# Editing a minibinder against nitrile hydratase subunit beta

The target, nitrile hydratase subunit beta: MNTANLQLEGLCMAVAALTRLLVQKGVVTADEVDLALHRAEANLTSEDRQAEDMSPANRNAVVFPLRLLRLANRRLNQPEPSFAELAVLVGETKRPYNDQM

The starting minibinder: MTKKELIELAKELEKGGGSYFEVVNLFNNGPYLLKKLKFTDEEVEEFVEILEKAGVRNGFSPEEAKEAVEYLVKEYKKLKKQ

In silico complex, binder last:
């Protein structure tokens, strides 16, 4: 296991934990968090920010943390899933809103 | 790194011994490694079947894993012709 990859997992889960805390304290709503993550995902996939020769795996990887965090944000009524559990869910669901977009 | 070590890495990822980001790294470095290590076409087919399953195991959808494998093979063939 590469140390940098473990650090990326840790950062994803740290953001998920902080987001959960902010929603629980009423600082923001879950819907506001999801909108912010959706806008970040759209910005990362815009033509102005995308390399034209980016591999499919890299295009997937650019948005993967945001999709993982959006799924974590949908499960605030449940114990926090592990990174591995969230990752599998990202692959299984394709998109948080079944695709449209 | 040897051929055997690369195949064993892919098998370990398929069994869940790694993470999403490790699979992404292997997809990206795959064409170079397959050429450098002089994989035969048969060995490439074995490797990409394992890697596709490793992708699904670690956070790719089946469609994303298939697309990534197709791209990897395409890039490998381009490097092989050089």
């Amino acid at each position: 296991m590469n140390t940098a990859n473990l650090q990326l997992e840790g950062l994803c889960m740290a953001v998920a934990a902080l987001t959960r805390l902010l929603v629980q304290k009423g600082v923001v709503t879950a819907d506001e968090v999801d909108l912010a993550l959706h806008r970040a995902e759209a910005n990362l996939t815009s033509e102005d920010r995308q390399a034209e020769d980016m591999s499919p795996a890299n295009r997937n990887a650019v948005v993967f943390p945001l999709r993982l965090l959006r799924l974590a944000n949908r499960r605030l009524n449940q114990p926090e899933p592990s990174f591995a559990e969230l990752a599998v869910l990202v692959g299984e669901t394709k998109r948080p809103y079944n695709d449209q977009m | 790194m040897t051929k055997k070590e690369l195949i064993e890495l892919a098998k370990e990822l398929e069994k869940g011994g790694g993470s999403y980001f490790e699979v992404v790294n292997l997809f990206n470095n795959g064409p170079y490694l397959l050429k450098k290590l002089k994989f035969t076409d048969e060995e490439v087919e074995e490797f990409v079947e394992i890697l596709e399953k490793a992708g699904v195991r670690n956070g790719f959808s089946p469609e994303e894993a298939k697309e990534a494998v197709e791209y990897l093979v395409k890039e490998y063939k381009k490097l092989k012709k050089q």

All structures and outcomes described here were predicted by computation, and none was measured.

## 1. Serine 19 to leucine

Carrying serine 19 to leucine, the binder was predicted to bind about as well as the starting design, which remained the incumbent. This loop residue traded a hydrogen bond to target Glu9 for packing against target Met1, while binder Glu22 gained a hydrogen bond to target Asn5. The gains may have balanced the loss.

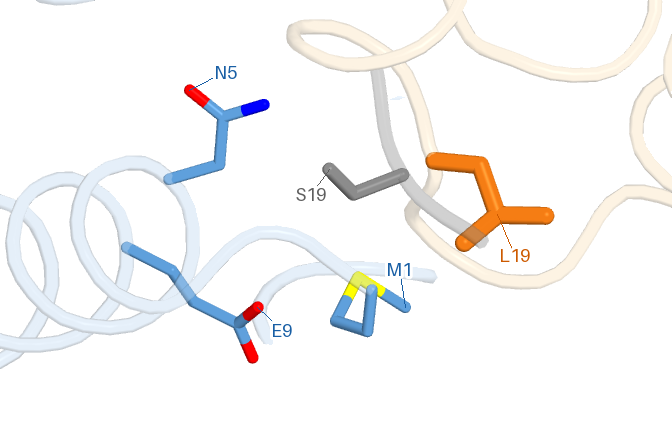
Serine 19 to leucine, with the old side chain in gray, the new in orange, and target Met1, Asn5 and Glu9 in blue. The close-ups each come from a single predicted structure, whose polar contacts are dashed; the discussion ignores those that don't recur across predictions.

## 2. Serine 19 to isoleucine, tyrosine 20 to asparagine

For the variant combining serine 19 to isoleucine with tyrosine 20 to asparagine, the modelled interface bound far worse. No reliable bound structure emerged. In the incumbent, Tyr20 of helix 2 hydrogen-bonded to target Asn60 and the Ala61 backbone and lay against target Ala61 and Phe64. Losing that ring was a plausible cause, though neither edit was tested alone.

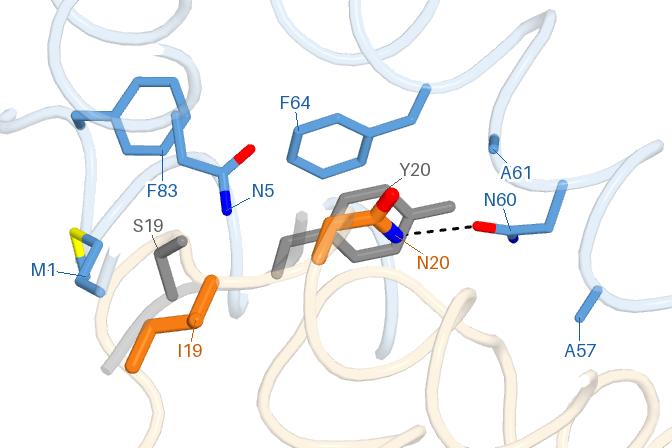
Serine 19 to isoleucine and tyrosine 20 to asparagine, with target Met1, Asn60, Ala61 and Phe64.

## 3. Glutamate 22 to aspartate

Once glutamate 22 to aspartate was introduced, predicted binding became tighter, and the variant became the incumbent. Glutamate had rested against target Met1 and Asn5. Aspartate kept the Met1 contact and hydrogen-bonded to target Asn5 and the Asn2 backbone, while the backbone of binder Phe21 also bonded to Asn5. Removing one methylene apparently placed the carboxylate better among these polar groups.

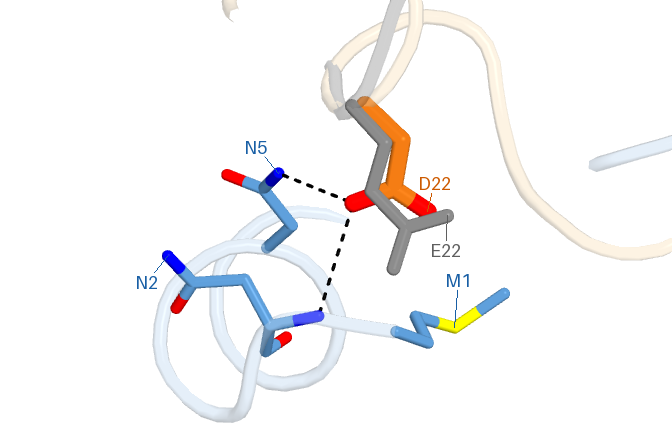
Glutamate 22 to aspartate, with target Met1, Asn2 and Asn5.

## 4. Phenylalanine 21 to tryptophan

Computed binding strength for the phenylalanine 21 to tryptophan variant was far lower than for the incumbent. From helix 2, phenylalanine nestled against target Asn5, Leu8, Glu9 and Phe83. Tryptophan retained these neighbours and added target Phe64 and Pro65, so lost contacts did not explain the result. The larger indole may have fitted the site poorly.

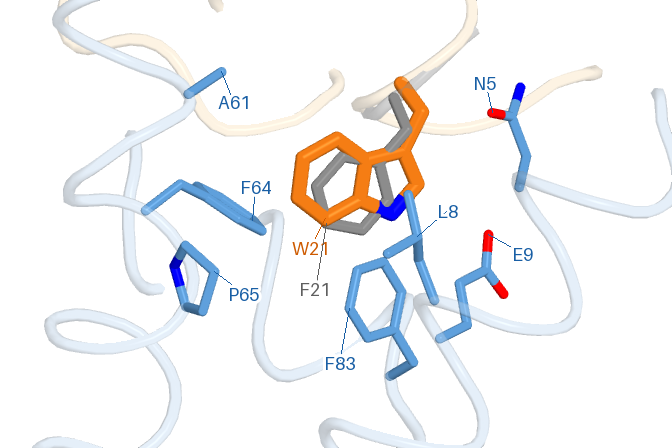
Phenylalanine 21 to tryptophan, with target Leu8, Phe64, Pro65 and Phe83.

## 5. Aspartate 22 to arginine

Carrying aspartate 22 to arginine, the design was expected to be a much weaker binder than the incumbent. Arginine only grazed target Asn5, giving up aspartate's hydrogen bonds and its contact with target Met1. Binder Ser19, Phe21 and Gly59 also lost hydrogen bonds. A long, positive side chain probably could not replace a compact hydrogen-bond acceptor.

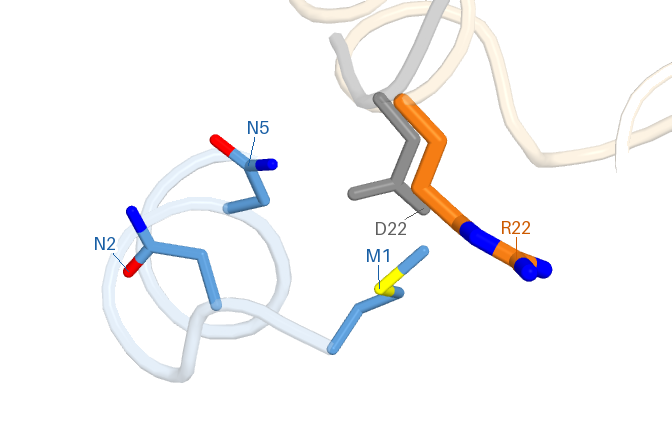
Aspartate 22 to arginine, with target Met1, Asn2 and Asn5.

## 6. Phenylalanine 21 to tryptophan, glutamate 64 to glutamine

With phenylalanine 21 to tryptophan and glutamate 64 to glutamine, the interface was predicted to bind worse than the incumbent's. Tryptophan again reached target Phe64 and Pro65. On binder helix 4, Gln64 kept a hydrogen bond to target Asn60 and packed against it, but lost the salt bridge to target Arg67. The setback was smaller than with tryptophan alone, suggesting that glutamine partly compensated in this setting.

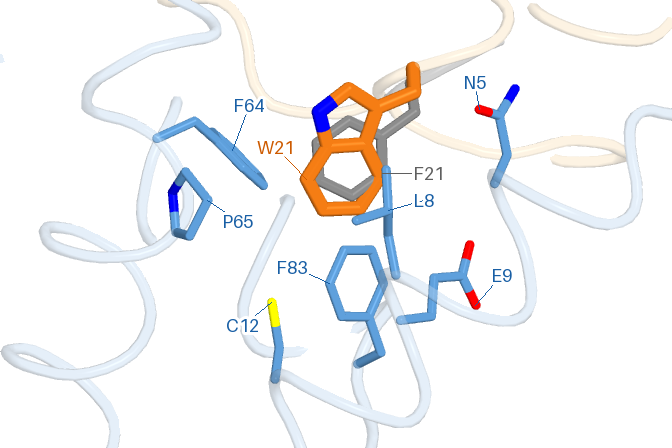
Phenylalanine 21 to tryptophan, with target Leu8, Cys12, Phe64, Pro65 and Phe83.

## 7. Tyrosine 20 to glutamine, proline 62 to glutamate

Once tyrosine 20 to glutamine and proline 62 to glutamate were introduced, modelled binding became much weaker. Binder Gln20 still hydrogen-bonded to target Asn60 and touched Phe64, but lost the packing and backbone hydrogen bonds at target Asn60 and Ala61. A flexible amide was probably a poor substitute for a flat ring. Binder position 62 made no lasting target contact in either form, although an effect through helix 4 remained possible.

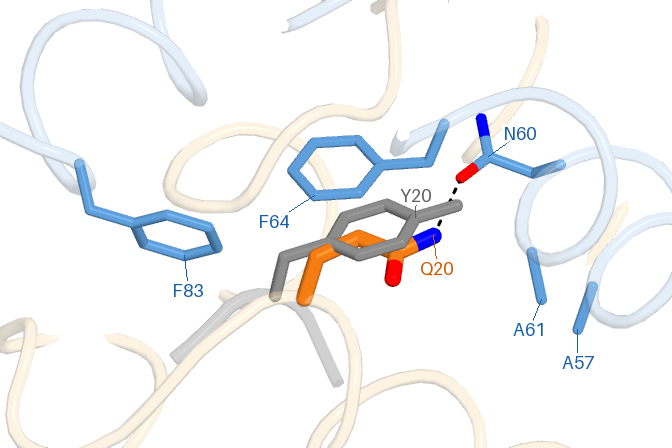
Tyrosine 20 to glutamine, with target Asn60, Ala61 and Phe64.

## 8. Tyrosine 20 to tryptophan, asparagine 25 to glutamate

For tyrosine 20 to tryptophan with asparagine 25 to glutamate, predicted binding strength fell far below the incumbent's. Binder Trp20 covered target Asn60, Ala61 and Phe64 without tyrosine's hydrogen bonds. Binder Glu25, on helix 2, hydrogen-bonded to target Asn2 and Asn5, which asparagine had only brushed. However, binder Phe21 and Glu64 lost their bonds to target Asn5 and Asn60, respectively. Either larger side chain might have displaced its neighbours.

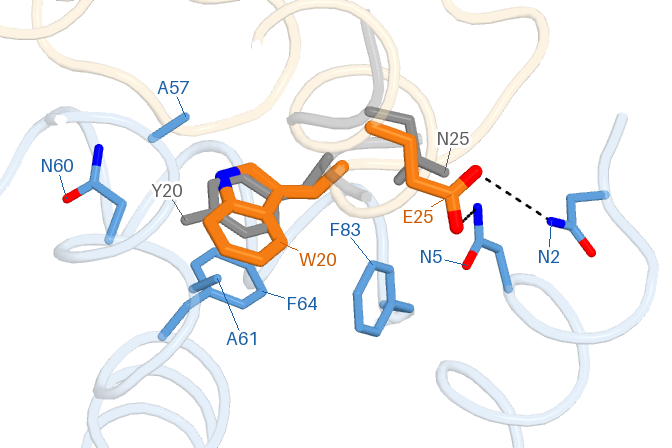
Tyrosine 20 to tryptophan and asparagine 25 to glutamate, with target Asn2, Asn5, Asn60, Ala61 and Phe64.

## 9. Phenylalanine 27 to arginine, tyrosine 71 to glutamine

Carrying phenylalanine 27 to arginine and tyrosine 71 to glutamine, the binder was predicted to be far weaker than the incumbent. On helix 2, Arg27 stayed against target Ala57 and added a hydrogen bond to its backbone. On helix 4, Gln71 gave up tyrosine's packing against target Ser55 and Pro56. Binder Asn28 also lost its hydrogen bonds to target Ser55 and Asn58. This patch seemed to prefer aromatic faces, though the two edits could not be separated.

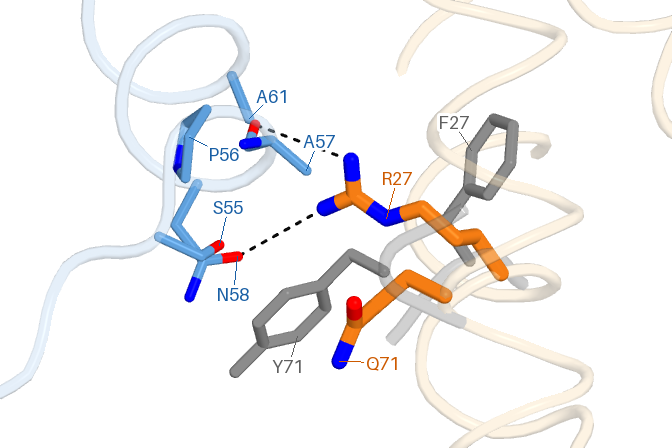
Phenylalanine 27 to arginine and tyrosine 71 to glutamine, with target Ser55, Pro56, Ala57 and Asn58.

## 10. Tyrosine 20 to phenylalanine, asparagine 25 to aspartate

For the variant pairing tyrosine 20 to phenylalanine with asparagine 25 to aspartate, the modelled interface bound better, and both edits joined Asp22 in the incumbent. Binder Phe20 preserved the packing against target Asn60, Ala61 and Phe64, suggesting that the ring mattered more than tyrosine's hydrogen bonds. Binder Asp25 turned a glancing contact with target Asn5 into a hydrogen bond, and binder Phe21 gained contact with target Phe64. Neither edit could be credited alone.

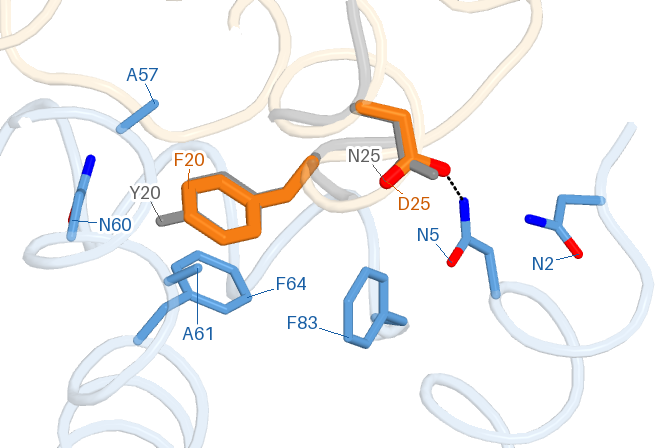
Tyrosine 20 to phenylalanine and asparagine 25 to aspartate, with target Asn5, Asn60, Ala61 and Phe64.

## 11. Aspartate 22 to serine, glutamate 67 to glutamine

Once aspartate 22 to serine and glutamate 67 to glutamine were introduced, predicted binding became much weaker. Binder Ser22 kept the hydrogen bond to target Asn5. On helix 4, Gln67 still lay against target Pro56 but lost the salt bridge to target Arg59. Removing either negative charge, or both, probably outweighed a new salt bridge between binder Glu64 and target Lys94.

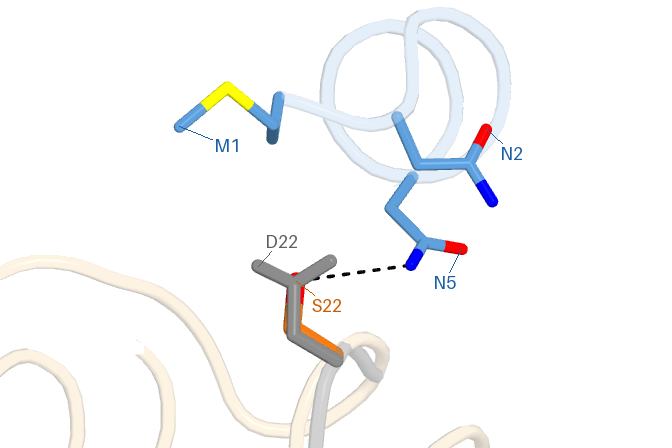
Aspartate 22 to serine, with target Met1, Asn2 and Asn5.

## 12. Glycine 55 to alanine, alanine 68 to serine

With glycine 55 to alanine and alanine 68 to serine, computed binding strength was higher than for the incumbent, and both edits were carried forward. Binder position 55 had no stable target contact before or after. Binder Ser68, on helix 4, skimmed target Pro56 as alanine had, and now Ala57 too, while binder Asn28 lost its bond to target Ser55. The contacts did not explain the gain; alanine may have steadied helix 3, since it favors helices more than glycine does.

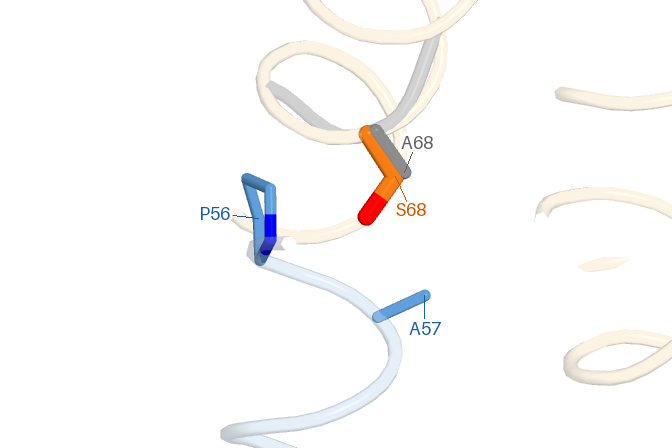
Alanine 68 to serine, with target Pro56 and Ala57.

## 13. Glycine 17 to leucine, lysine 77 to glutamate

Carrying glycine 17 to leucine and lysine 77 to glutamate, the binder was expected to bind much like the incumbent, which was retained. Binder loop position 17 scarcely reached target Met1 with either residue, and position 77 on helix 4 had no persistent target partner. Leucine's added surface apparently found little to cover.

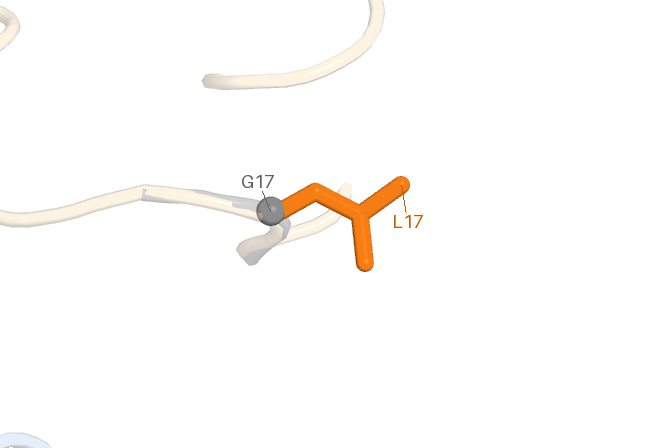
Glycine 17 to leucine, with no target residue near enough to show.

## 14. Glutamate 49 to serine

For the glutamate 49 to serine variant, the modelled interface bound about the same, and the edit was not kept. Neither side chain engaged the target from helix 3, which probably explained why removing this charge mattered little.

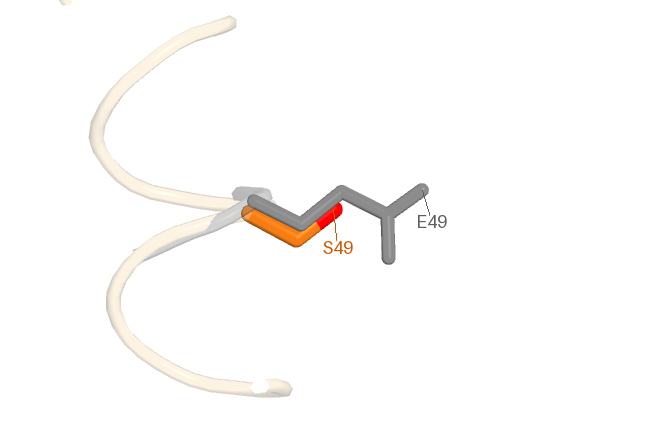
Glutamate 49 to serine, with no target residue close enough to appear.

## 15. Glycine 18 to threonine, lysine 36 to aspartate

Once glycine 18 to threonine and lysine 36 to aspartate were introduced, predicted binding became weaker. Binder loop position 18 swapped a faint contact with target Met1 for one with Glu9, while position 36 stayed out of the interface. Binder Phe21 lost contact with target Pro65, but that had also happened in variant 13 without evident cost. The contacts offered no clear cause; the loop may have needed glycine's flexibility, or aspartate may have unsettled helix 2.

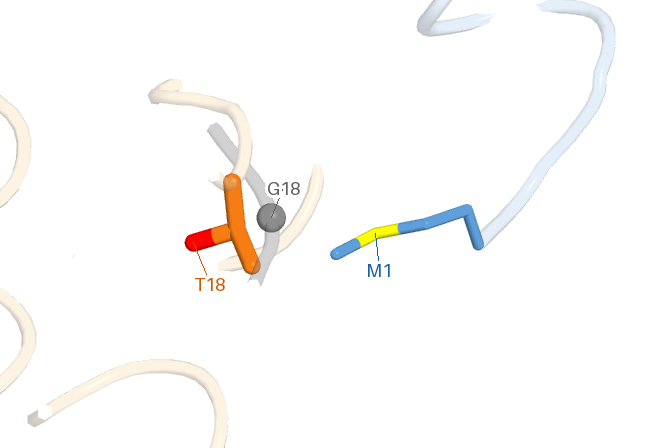
Glycine 18 to threonine, with target Met1.

## 16. Lysine 11 to leucine, lysine 77 to glutamate

For lysine 11 to leucine with lysine 77 to glutamate, computed binding strength seemed level with the incumbent's, and neither edit was adopted. These positions, on binder helices 1 and 4, made no sustained target contact before or after. Binder Ser68 gained a hydrogen bond to the target Ala57 backbone and binder Phe21 lost contact with target Pro65, with little apparent net effect.

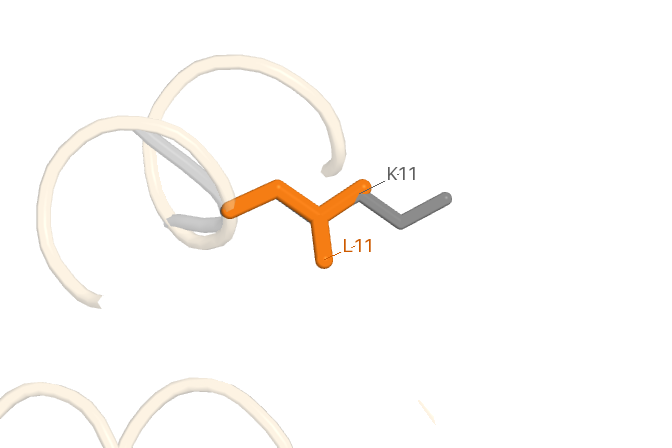
Lysine 11 to leucine, with no target residue near enough to show.

## What the target wanted from a binder

The best design was variant 12: MTKKELIELAKELEKGGGSFFDVVDLFNNGPYLLKKLKFTDEEVEEFVEILEKAAVRNGFSPEEAKESVEYLVKEYKKLKKQ

It was predicted to bind far better than the start, with a confidently modelled interface. It carried tyrosine 20 to phenylalanine, glutamate 22 to aspartate, asparagine 25 to aspartate, glycine 55 to alanine and alanine 68 to serine.

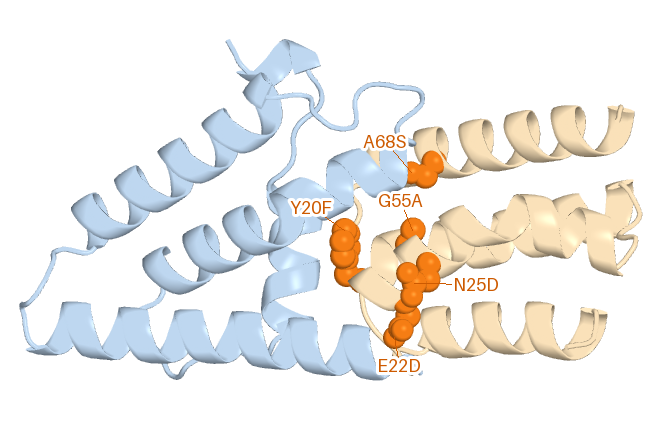
The final complex, with the target in pale blue, the binder in pale orange and the changed side chains as orange spheres.

The predictions favored single aromatic rings on binder helix 2: Phe20 against target Asn60, Ala61 and Phe64, and Phe21 among target Leu8, Phe64, Pro65 and Phe83. Beside them, they favored short carboxylates at binder positions 22 and 25, both hydrogen-bonded to target Asn5, although only Asp22 was shown to help on its own.

Around target Ser55 to Asn58, the favored design retained packing from binder Phe27, Phe60 and Tyr71 and a hydrogen bond from Asn28. It also kept binder Glu67 paired with target Arg59, binder Glu64 bonded to target Asn60, and a backbone bond between binder Gly59 and target Gly91. Binder Ala55 and Ser68 were favored as a pair, perhaps indirectly.

The predictions most directly disfavored tryptophan at binder position 21 and arginine at 22. Paired edits also cautioned against amides or tryptophan at 20, polar replacements for the rings at 27 and 71, and neutralizing 22 and 67 together. Overall, they rewarded side chains of fitting size and charge over those that merely touched more of the target.